An arginine on one of the target's helices was the most distinctive residue of this site, a positive charge among exposed leucine and valine side chains. The target was a VapC family toxin of a type II toxin-antitoxin system from Tsukamurella soli, possibly a single domain of it, and the binder was an 81-residue minibinder. No experiment stood behind the structures or binding outcomes described here; all were predictions.

Target: MLIVDTGVLVAATDRSDPHHTSCARLLEAETEQLVTTAMVIAESAYLIDRELGPQAEATLYQSITDGQLRIDALTTQDWQRVHDLVIDYANLRLGGTDASLIALAERHRTQRIATLNLRHFAVVRPSHIDAFTLLPSAHS

Starting binder: NENIDRLLADLPVASDPDFSPPEIFRVEDGVVAAIMRAKNGNGLLVTLRKVGDEYEIIPLAGAPPDDEKSLKIARDFLAAQ

The two are predicted to dock like this:
Amino acid sequence: MLIVDTGVLVAATDRSDPHHTSCARLLEAETEQLVTTAMVIAESAYLIDRELGPQAEATLYQSITDGQLRIDALTTQDWQRVHDLVIDYANLRLGGTDASLIALAERHRTQRIATLNLRHFAVVRPSHIDAFTLLPSAHS
Amino acid sequence: NENIDRLLADLPVASDPDFSPPEIFRVEDGVVAAIMRAKNGNGLLVTLRKVGDEYEIIPLAGAPPDDEKSLKIARDFLAAQ
């Protein structure tokens, strides 16, 4: 699976975003399931509507109904992990949305995160692996 | 190397005062790793491979505090190619 963060979803939707091409290509080329959380969808939907309007926002929901993007529900144990991460990384201001992706990755024992927020995902120590692999790769 | 310096400077972490300047490690011929560390010792690992006369970034990763463990991550990326 590839776990997908807000920044990648927003950039892939917005053709004017400087990361649009790399994020859109990443999501289009992925052969494994794209997975995220409801918190990421809520944040992405807000930003896409604000910047691009409701027709662009609707394409996000279409990707879910078409099965291109799966929302994985957080368990009670995931919510406990989110609580702990937000406290442990309060100085980073990690936030619950990014914490939800870390909890999801830990439960699924997966390594790859699609994110533009290198500050958060490089610094946080996942419990199941030594480090996340962060996609897309930076450009030259 | 100017190409390496330019690639690293384009990363948002490079201008972040909470991260160290890049420390460069030779992984093997034509491959280097750059590590930029936050206060907790974790960081961003950037693995660069020479293609022709230019370097290119292969996947970004987190860097655990142990430099040898971080370099193993870079070597594992290369083995997966």

In the starting model, that arginine, Arg119, formed salt bridges with the binder's Asp16 and Asp18. The binder's Val13, Phe19, Ala38 and Leu44 covered the target's helical patch of Leu118, Ala122 and Val123. Along the binder's fourth strand, Leu60 and Gly62 made backbone hydrogen bonds to the target's Leu134 and Phe132, while the binder's Lys69 paired with the target's Asp130.

Each round mutated the best design so far, called the template, and was judged against it.

## Round 1: position 38

Introducing A38Y gave an improvement in predicted binding. On the binder's second strand, alanine had touched only the target's Val123, whereas tyrosine also reached Leu92. The larger ring probably helped by covering more nonpolar surface. Elsewhere, the backbone of the binder's Ile58 gained a hydrogen bond to the target's Ser137, and Ile57 lost contact with the target's Ala138. This variant became the template.

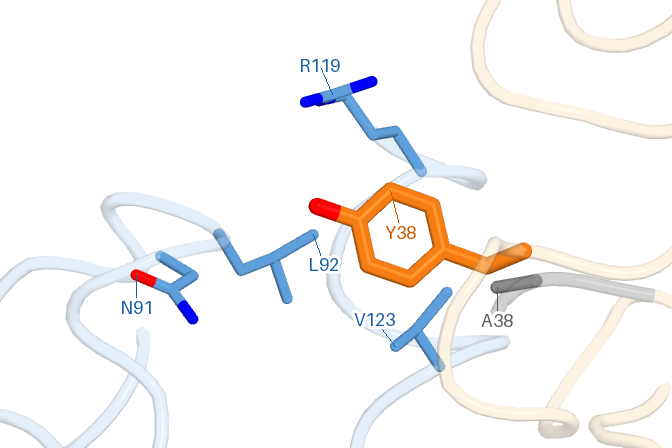
A38Y is shown near the target's Asn91, Leu92, Arg119 and Val123, with the old side chain gray, the new one orange and target residues blue. Dashes in these pictures mark polar contacts in a single prediction; only those that persist from model to model count as bonds in the text.

## Round 2: position 40

The binder was altered by N40S, and its modelled grip was greatly loosened. No reliable bound arrangement emerged. In the template, this loop asparagine only grazed the target's Tyr89 and Val123, so its contacts did not explain so large a loss. It may have helped shape the turn leading into the third strand.

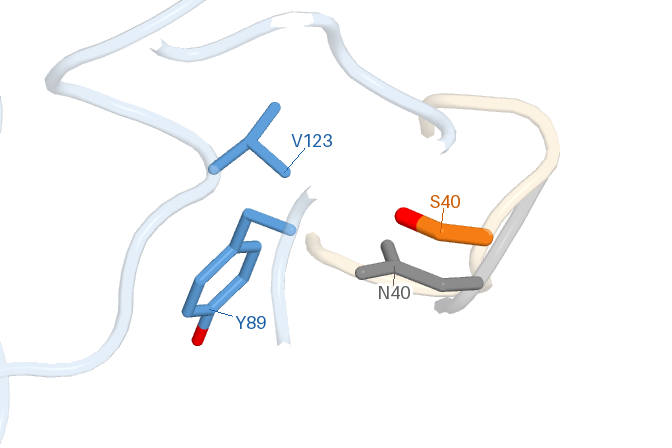
N40S is overlaid on the template's pose beside the target's Tyr89 and Val123.

## Round 3: positions 36 and 78

When M36F/L78V was examined, the result was a large loss in predicted binding. Neither Met36 on the binder's second strand nor Leu78 on its second helix had steadily touched the target, yet the variant could not be placed with confidence. A rigid ring or a β-branched helix residue might have disturbed the binder's own packing.

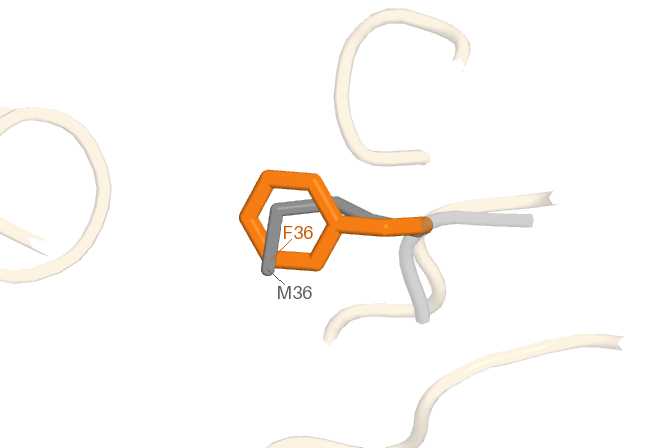
M36F is overlaid on the template's pose, with no target residue close enough to draw.

## Round 4: positions 38 and 73

Introducing Y38L/I73N brought a steep decline in computed binding and left the docking uncertain. Leucine was still nonpolar but shorter than the tyrosine that had spanned the target's Leu92 and Val123. Ile73, on the binder's second helix, had only brushed the target's Asp130 and Ala131, though a polar replacement could have unsettled that helix. Either mutation might have been responsible.

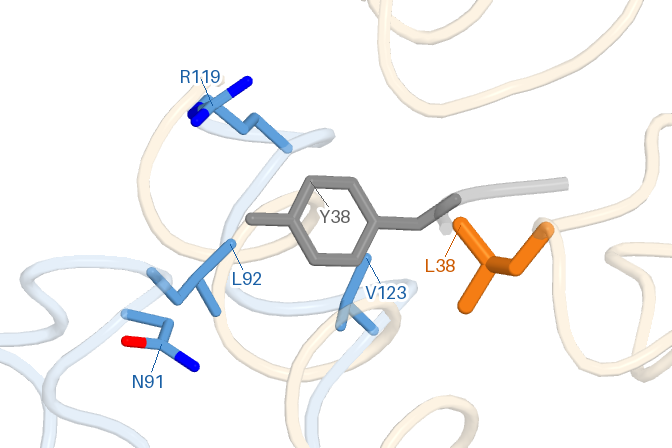
Y38L is overlaid on the template's pose near the target's Asn91, Leu92, Arg119 and Val123.

## Round 5: position 64

With P64G, the binder's predicted grip stayed about as it was. The loop proline had lightly touched the target's Arg125 and Asp130, and glycine made no lasting contact. The binder's Lys69 stopped packing against Asp130 but kept its salt bridge, which suggested that the lost contacts mattered little. The template was retained.

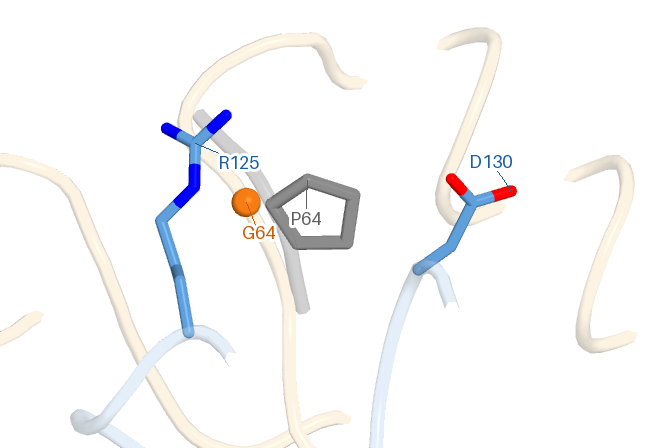
P64G is shown near the target's Arg125 and Asp130.

## Round 6: positions 12 and 38

For P12F/Y38E, the result was a large loss in modelled binding, with no dependable pose. The binder's loop residue Pro12 had sat at the fringe of the target's Leu118. Glutamate at 38 replaced a ring that lay against the target's Leu92 and Val123 with a charge poorly suited to them. That was a plausible cause, although the loop mutation could also have contributed.

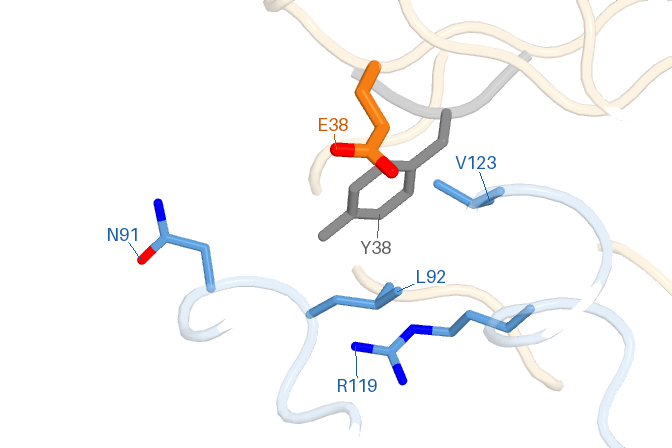
Y38E is shown near the target's Asn91, Leu92, Arg119 and Val123.

## Round 7: positions 19 and 42

Introducing F19D/N42E produced a sharp fall in predicted binding, and no convincing complex formed. The binder's loop residue Phe19 had rested on the target's Arg119 and Val123. Asn42, on the third strand, had packed against Val123 and Arg125 and hydrogen-bonded to the Val123 backbone. Acids might seem suited to neighbouring arginines, but these mutations removed both a nonpolar cover and a side-chain hydrogen-bond donor.

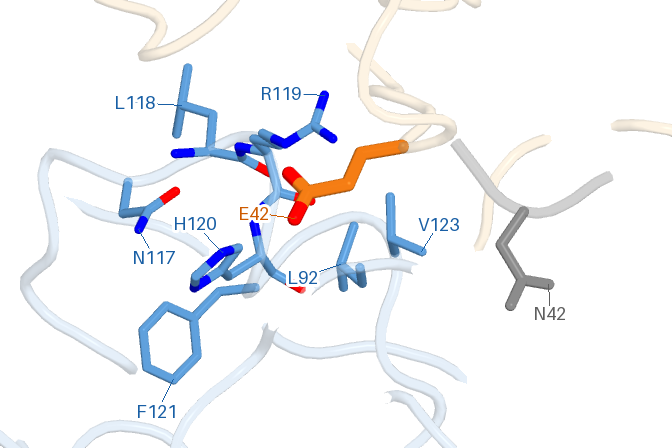
N42E is overlaid on the template's pose, with target residues including Leu92, Leu118, Arg119 and Val123.

## Round 8: position 42

The binder was altered by N42P alone, and its computed hold was severely weakened, leaving no trustworthy pose. Proline lacked the amide with which asparagine had bonded to the target's Val123 backbone. It also restricts the backbone, so a distorted third strand was as plausible an explanation as the missing bond.

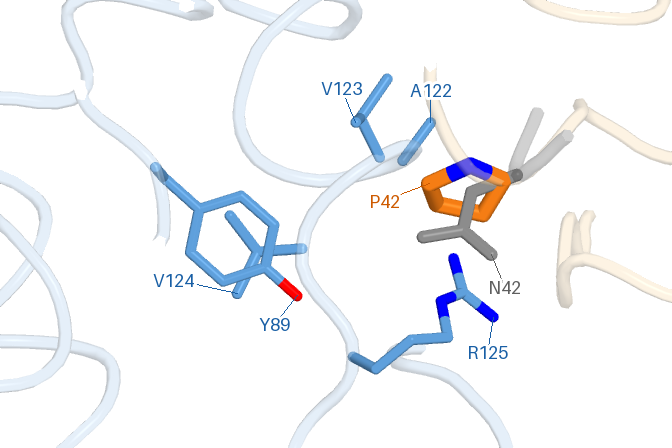
N42P is overlaid on the template's pose near the target's Tyr89, Ala122, Val123, Val124 and Arg125.

## Round 9: positions 42 and 60

Examining N42L/L60Y showed a large loss in predicted binding. Leucine at 42 still packed against the target's Val123 and Arg125 but lost the hydrogen bond. On the fourth strand, Leu60 had nestled among the target's Leu118, Leu134, Ser137 and His139. Tyrosine kept the backbone bond to Leu134 but packed only against Leu118 and Ser137.

The binder's Leu44 gained contact with Leu118 as Val13 lost it, and the bond from Ile58 to Ser137 disappeared. Both mutated positions had given something up, so neither could be singled out.

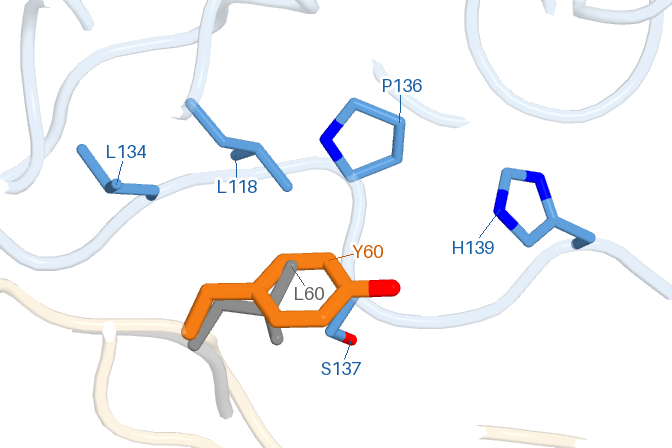
L60Y is shown among the target's Leu118, Leu134, Pro136, Ser137 and His139.

## Round 10: positions 19 and 60

Introducing F19M/L60F led to a decline in expected binding. Methionine at 19 kept the target's Val123 but no longer packed against Arg119. Phenylalanine at 60 retained most of leucine's contacts, exchanging the target's His139 for Ala138.

The binder's Val13 and Ile58 lost their contacts as in the previous round, while Leu44 gained the target's Leu118 and Pro59 gained Leu135. The recurring shift hinted that a ring at 60 displaced its neighbours, though the loss might equally have arisen at 19.

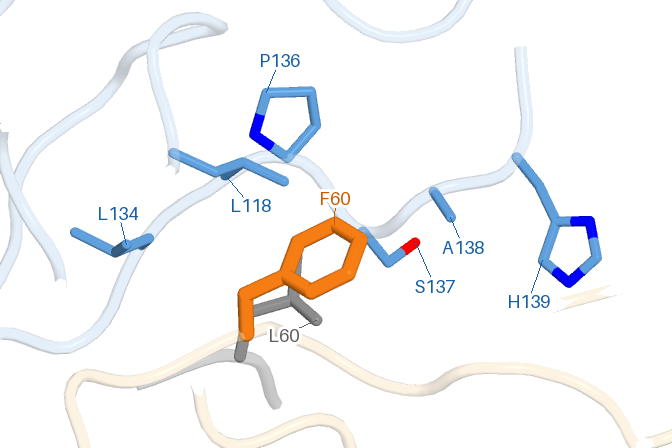
L60F is shown among the target's Leu118, Leu134, Pro136, Ser137, Ala138 and His139.

## Round 11: position 64

The binder was altered by P64I, and its modelled grip was loosened. Like proline, isoleucine only skimmed the target's Arg125 and Asp130, but the binder's Lys69 lost both its packing and its salt bridge with Asp130. Glycine had preserved that bridge at no evident cost, so the bulkier residue probably did harm by disturbing the charge pair.

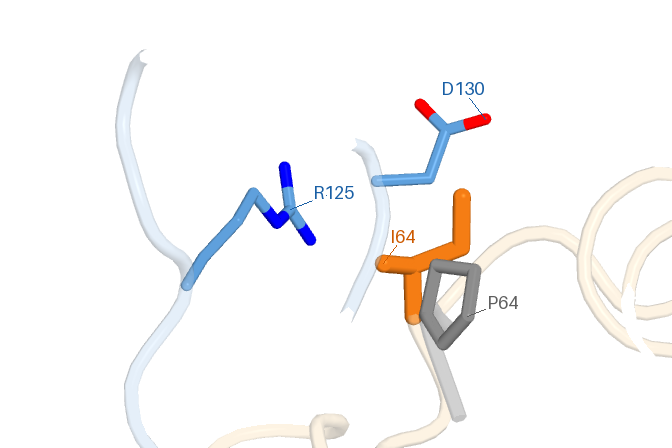
P64I is shown near the target's Arg125 and Asp130.

## Round 12: positions 16 and 64

For D16W/P64D, the result was a heavy loss in predicted binding, with no settled position on the target. Tryptophan removed the charge that had paired the binder's loop residue Asp16 with the target's Arg119. Aspartate at 64 put a negative charge where it might be repelled by the target's Asp130. Either change could have been costly.

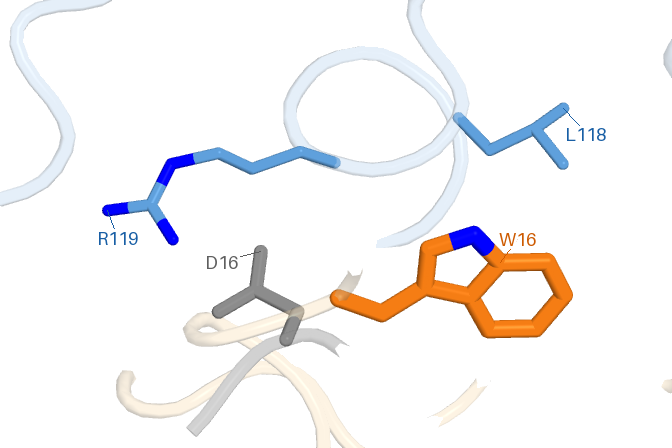
D16W is overlaid on the template's pose beside the target's Leu118 and Arg119.

## Round 13: position 43

Introducing G43A caused a large decline in computed binding, and the complex became uncertain. Gly43, on the binder's third strand, had made only glancing contact with the target's Ala122 and Arg125. Perhaps there was no room for even a methyl group, or the backbone needed a conformation that glycine adopts more easily.

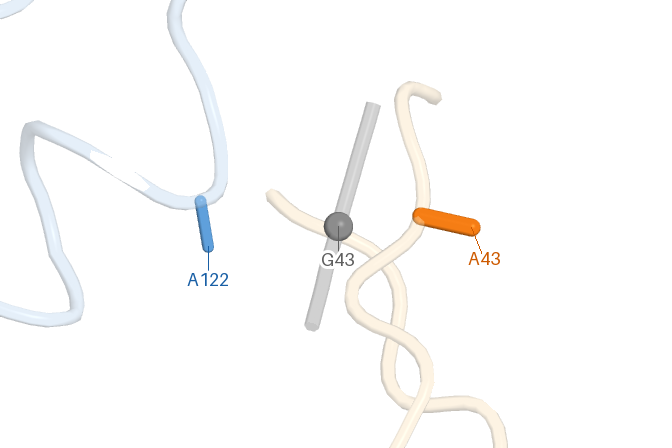
G43A is overlaid on the template's pose beside the target's Ala122.

## Round 14: position 60

With L60A, the binder's predicted hold was greatly weakened. Alanine kept the backbone hydrogen bond to the target's Leu134 but lost all packing against Leu118, Leu134, Ser137 and His139. The binder's Val13 and Ile58 also lost their contacts. This single mutation suggested that strand pairing was not enough without a side chain to fill the adjoining space.

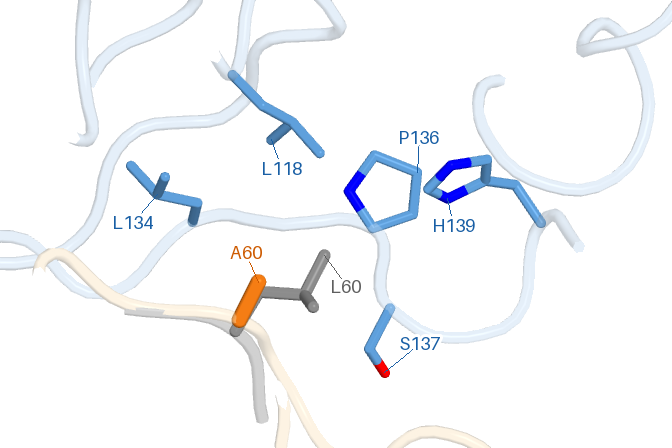
L60A is shown among the target's Leu118, Leu134, Pro136, Ser137 and His139.

## Round 15: positions 27 and 59

When V27I/P59M was examined, the result was a large gain in predicted binding. Position 27, on the binder's first strand, had no steady target contact before or after, and methionine at 59 grazed the target's Ser137 just as proline had. The binder's Pro64 now packed against the target's Asp130, while Ile58 lost its bond to Ser137.

These small shifts did not explain the gain. Removing proline may have regularized the fourth strand, or isoleucine may have improved internal packing. Both mutations were carried into the new template.

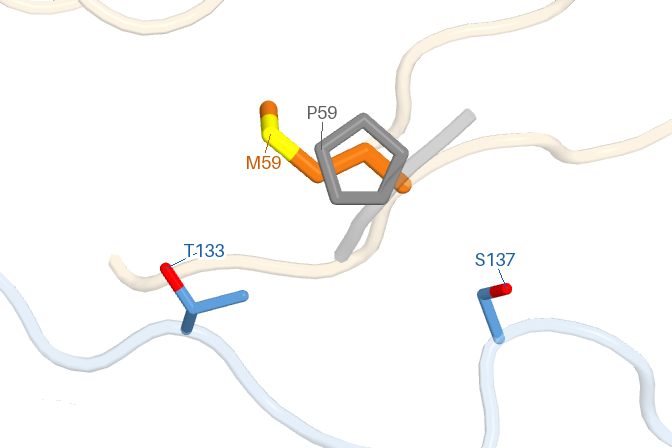
P59M is shown near the target's Thr133 and Ser137.

## Round 16: position 38

Introducing Y38K gave a decline in modelled binding. Lysine still touched the target's Val123 but, like the original alanine, missed Leu92. The binder's Asp18 also lost its salt bridge to the target's Arg119, possibly because the new positive charge competed for it. Tyrosine was retained.

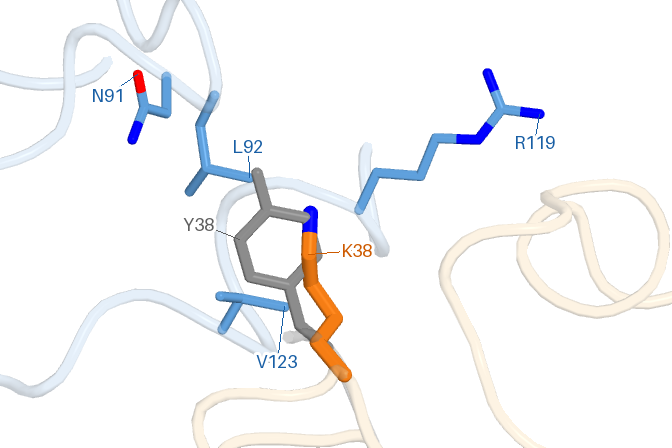
Y38K is shown near the target's Asn91, Leu92, Arg119 and Val123.

## The resulting design

The best design was V27I/A38Y/P59M, from round 15. It had a confidently modelled interface and was predicted to bind far better than the starting binder.

Final binder: NENIDRLLADLPVASDPDFSPPEIFRIEDGVVAAIMRYKNGNGLLVTLRKVGDEYEIIMLAGAPPDDEKSLKIARDFLAAQ

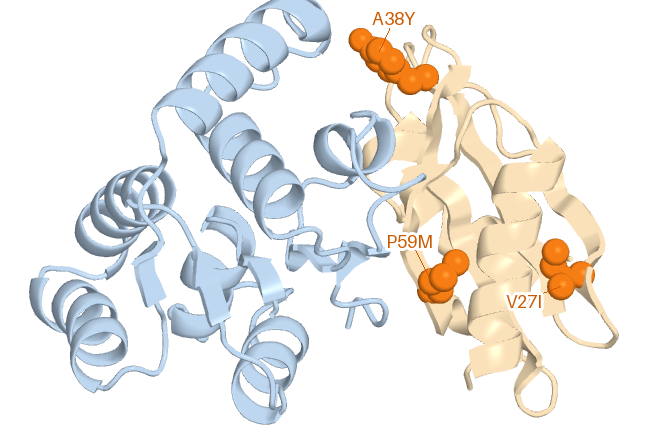
The final complex is shown with the target pale blue, the binder pale orange and the side chains that differ from the start as orange spheres.

## What the target wanted

The predictions favored nonpolar cover over the target's Leu92, Leu118 and Val123. The clearest evidence was for tyrosine at binder position 38, spanning Leu92 and Val123, and leucine at 60, packed beside the backbone pairing with Leu134 and Phe132. Val13, Phe19 and Leu44 completed that cover. Around it, the favored design kept the acids Asp16 and Asp18 at the target's Arg119, Lys69 at its Asp130, and the Asn42 amide at its Val123 backbone.

The predictions also favored keeping Asn40 and Gly43, and taking Ile27 and Met59 together, although none made much direct contact. They argued against lysine at 38, proline at 42, alanine at 60 and isoleucine at 64. Rings at 60 and acids at 19, 38, 42 or 64 also looked unfavorable, but were seen only alongside other mutations.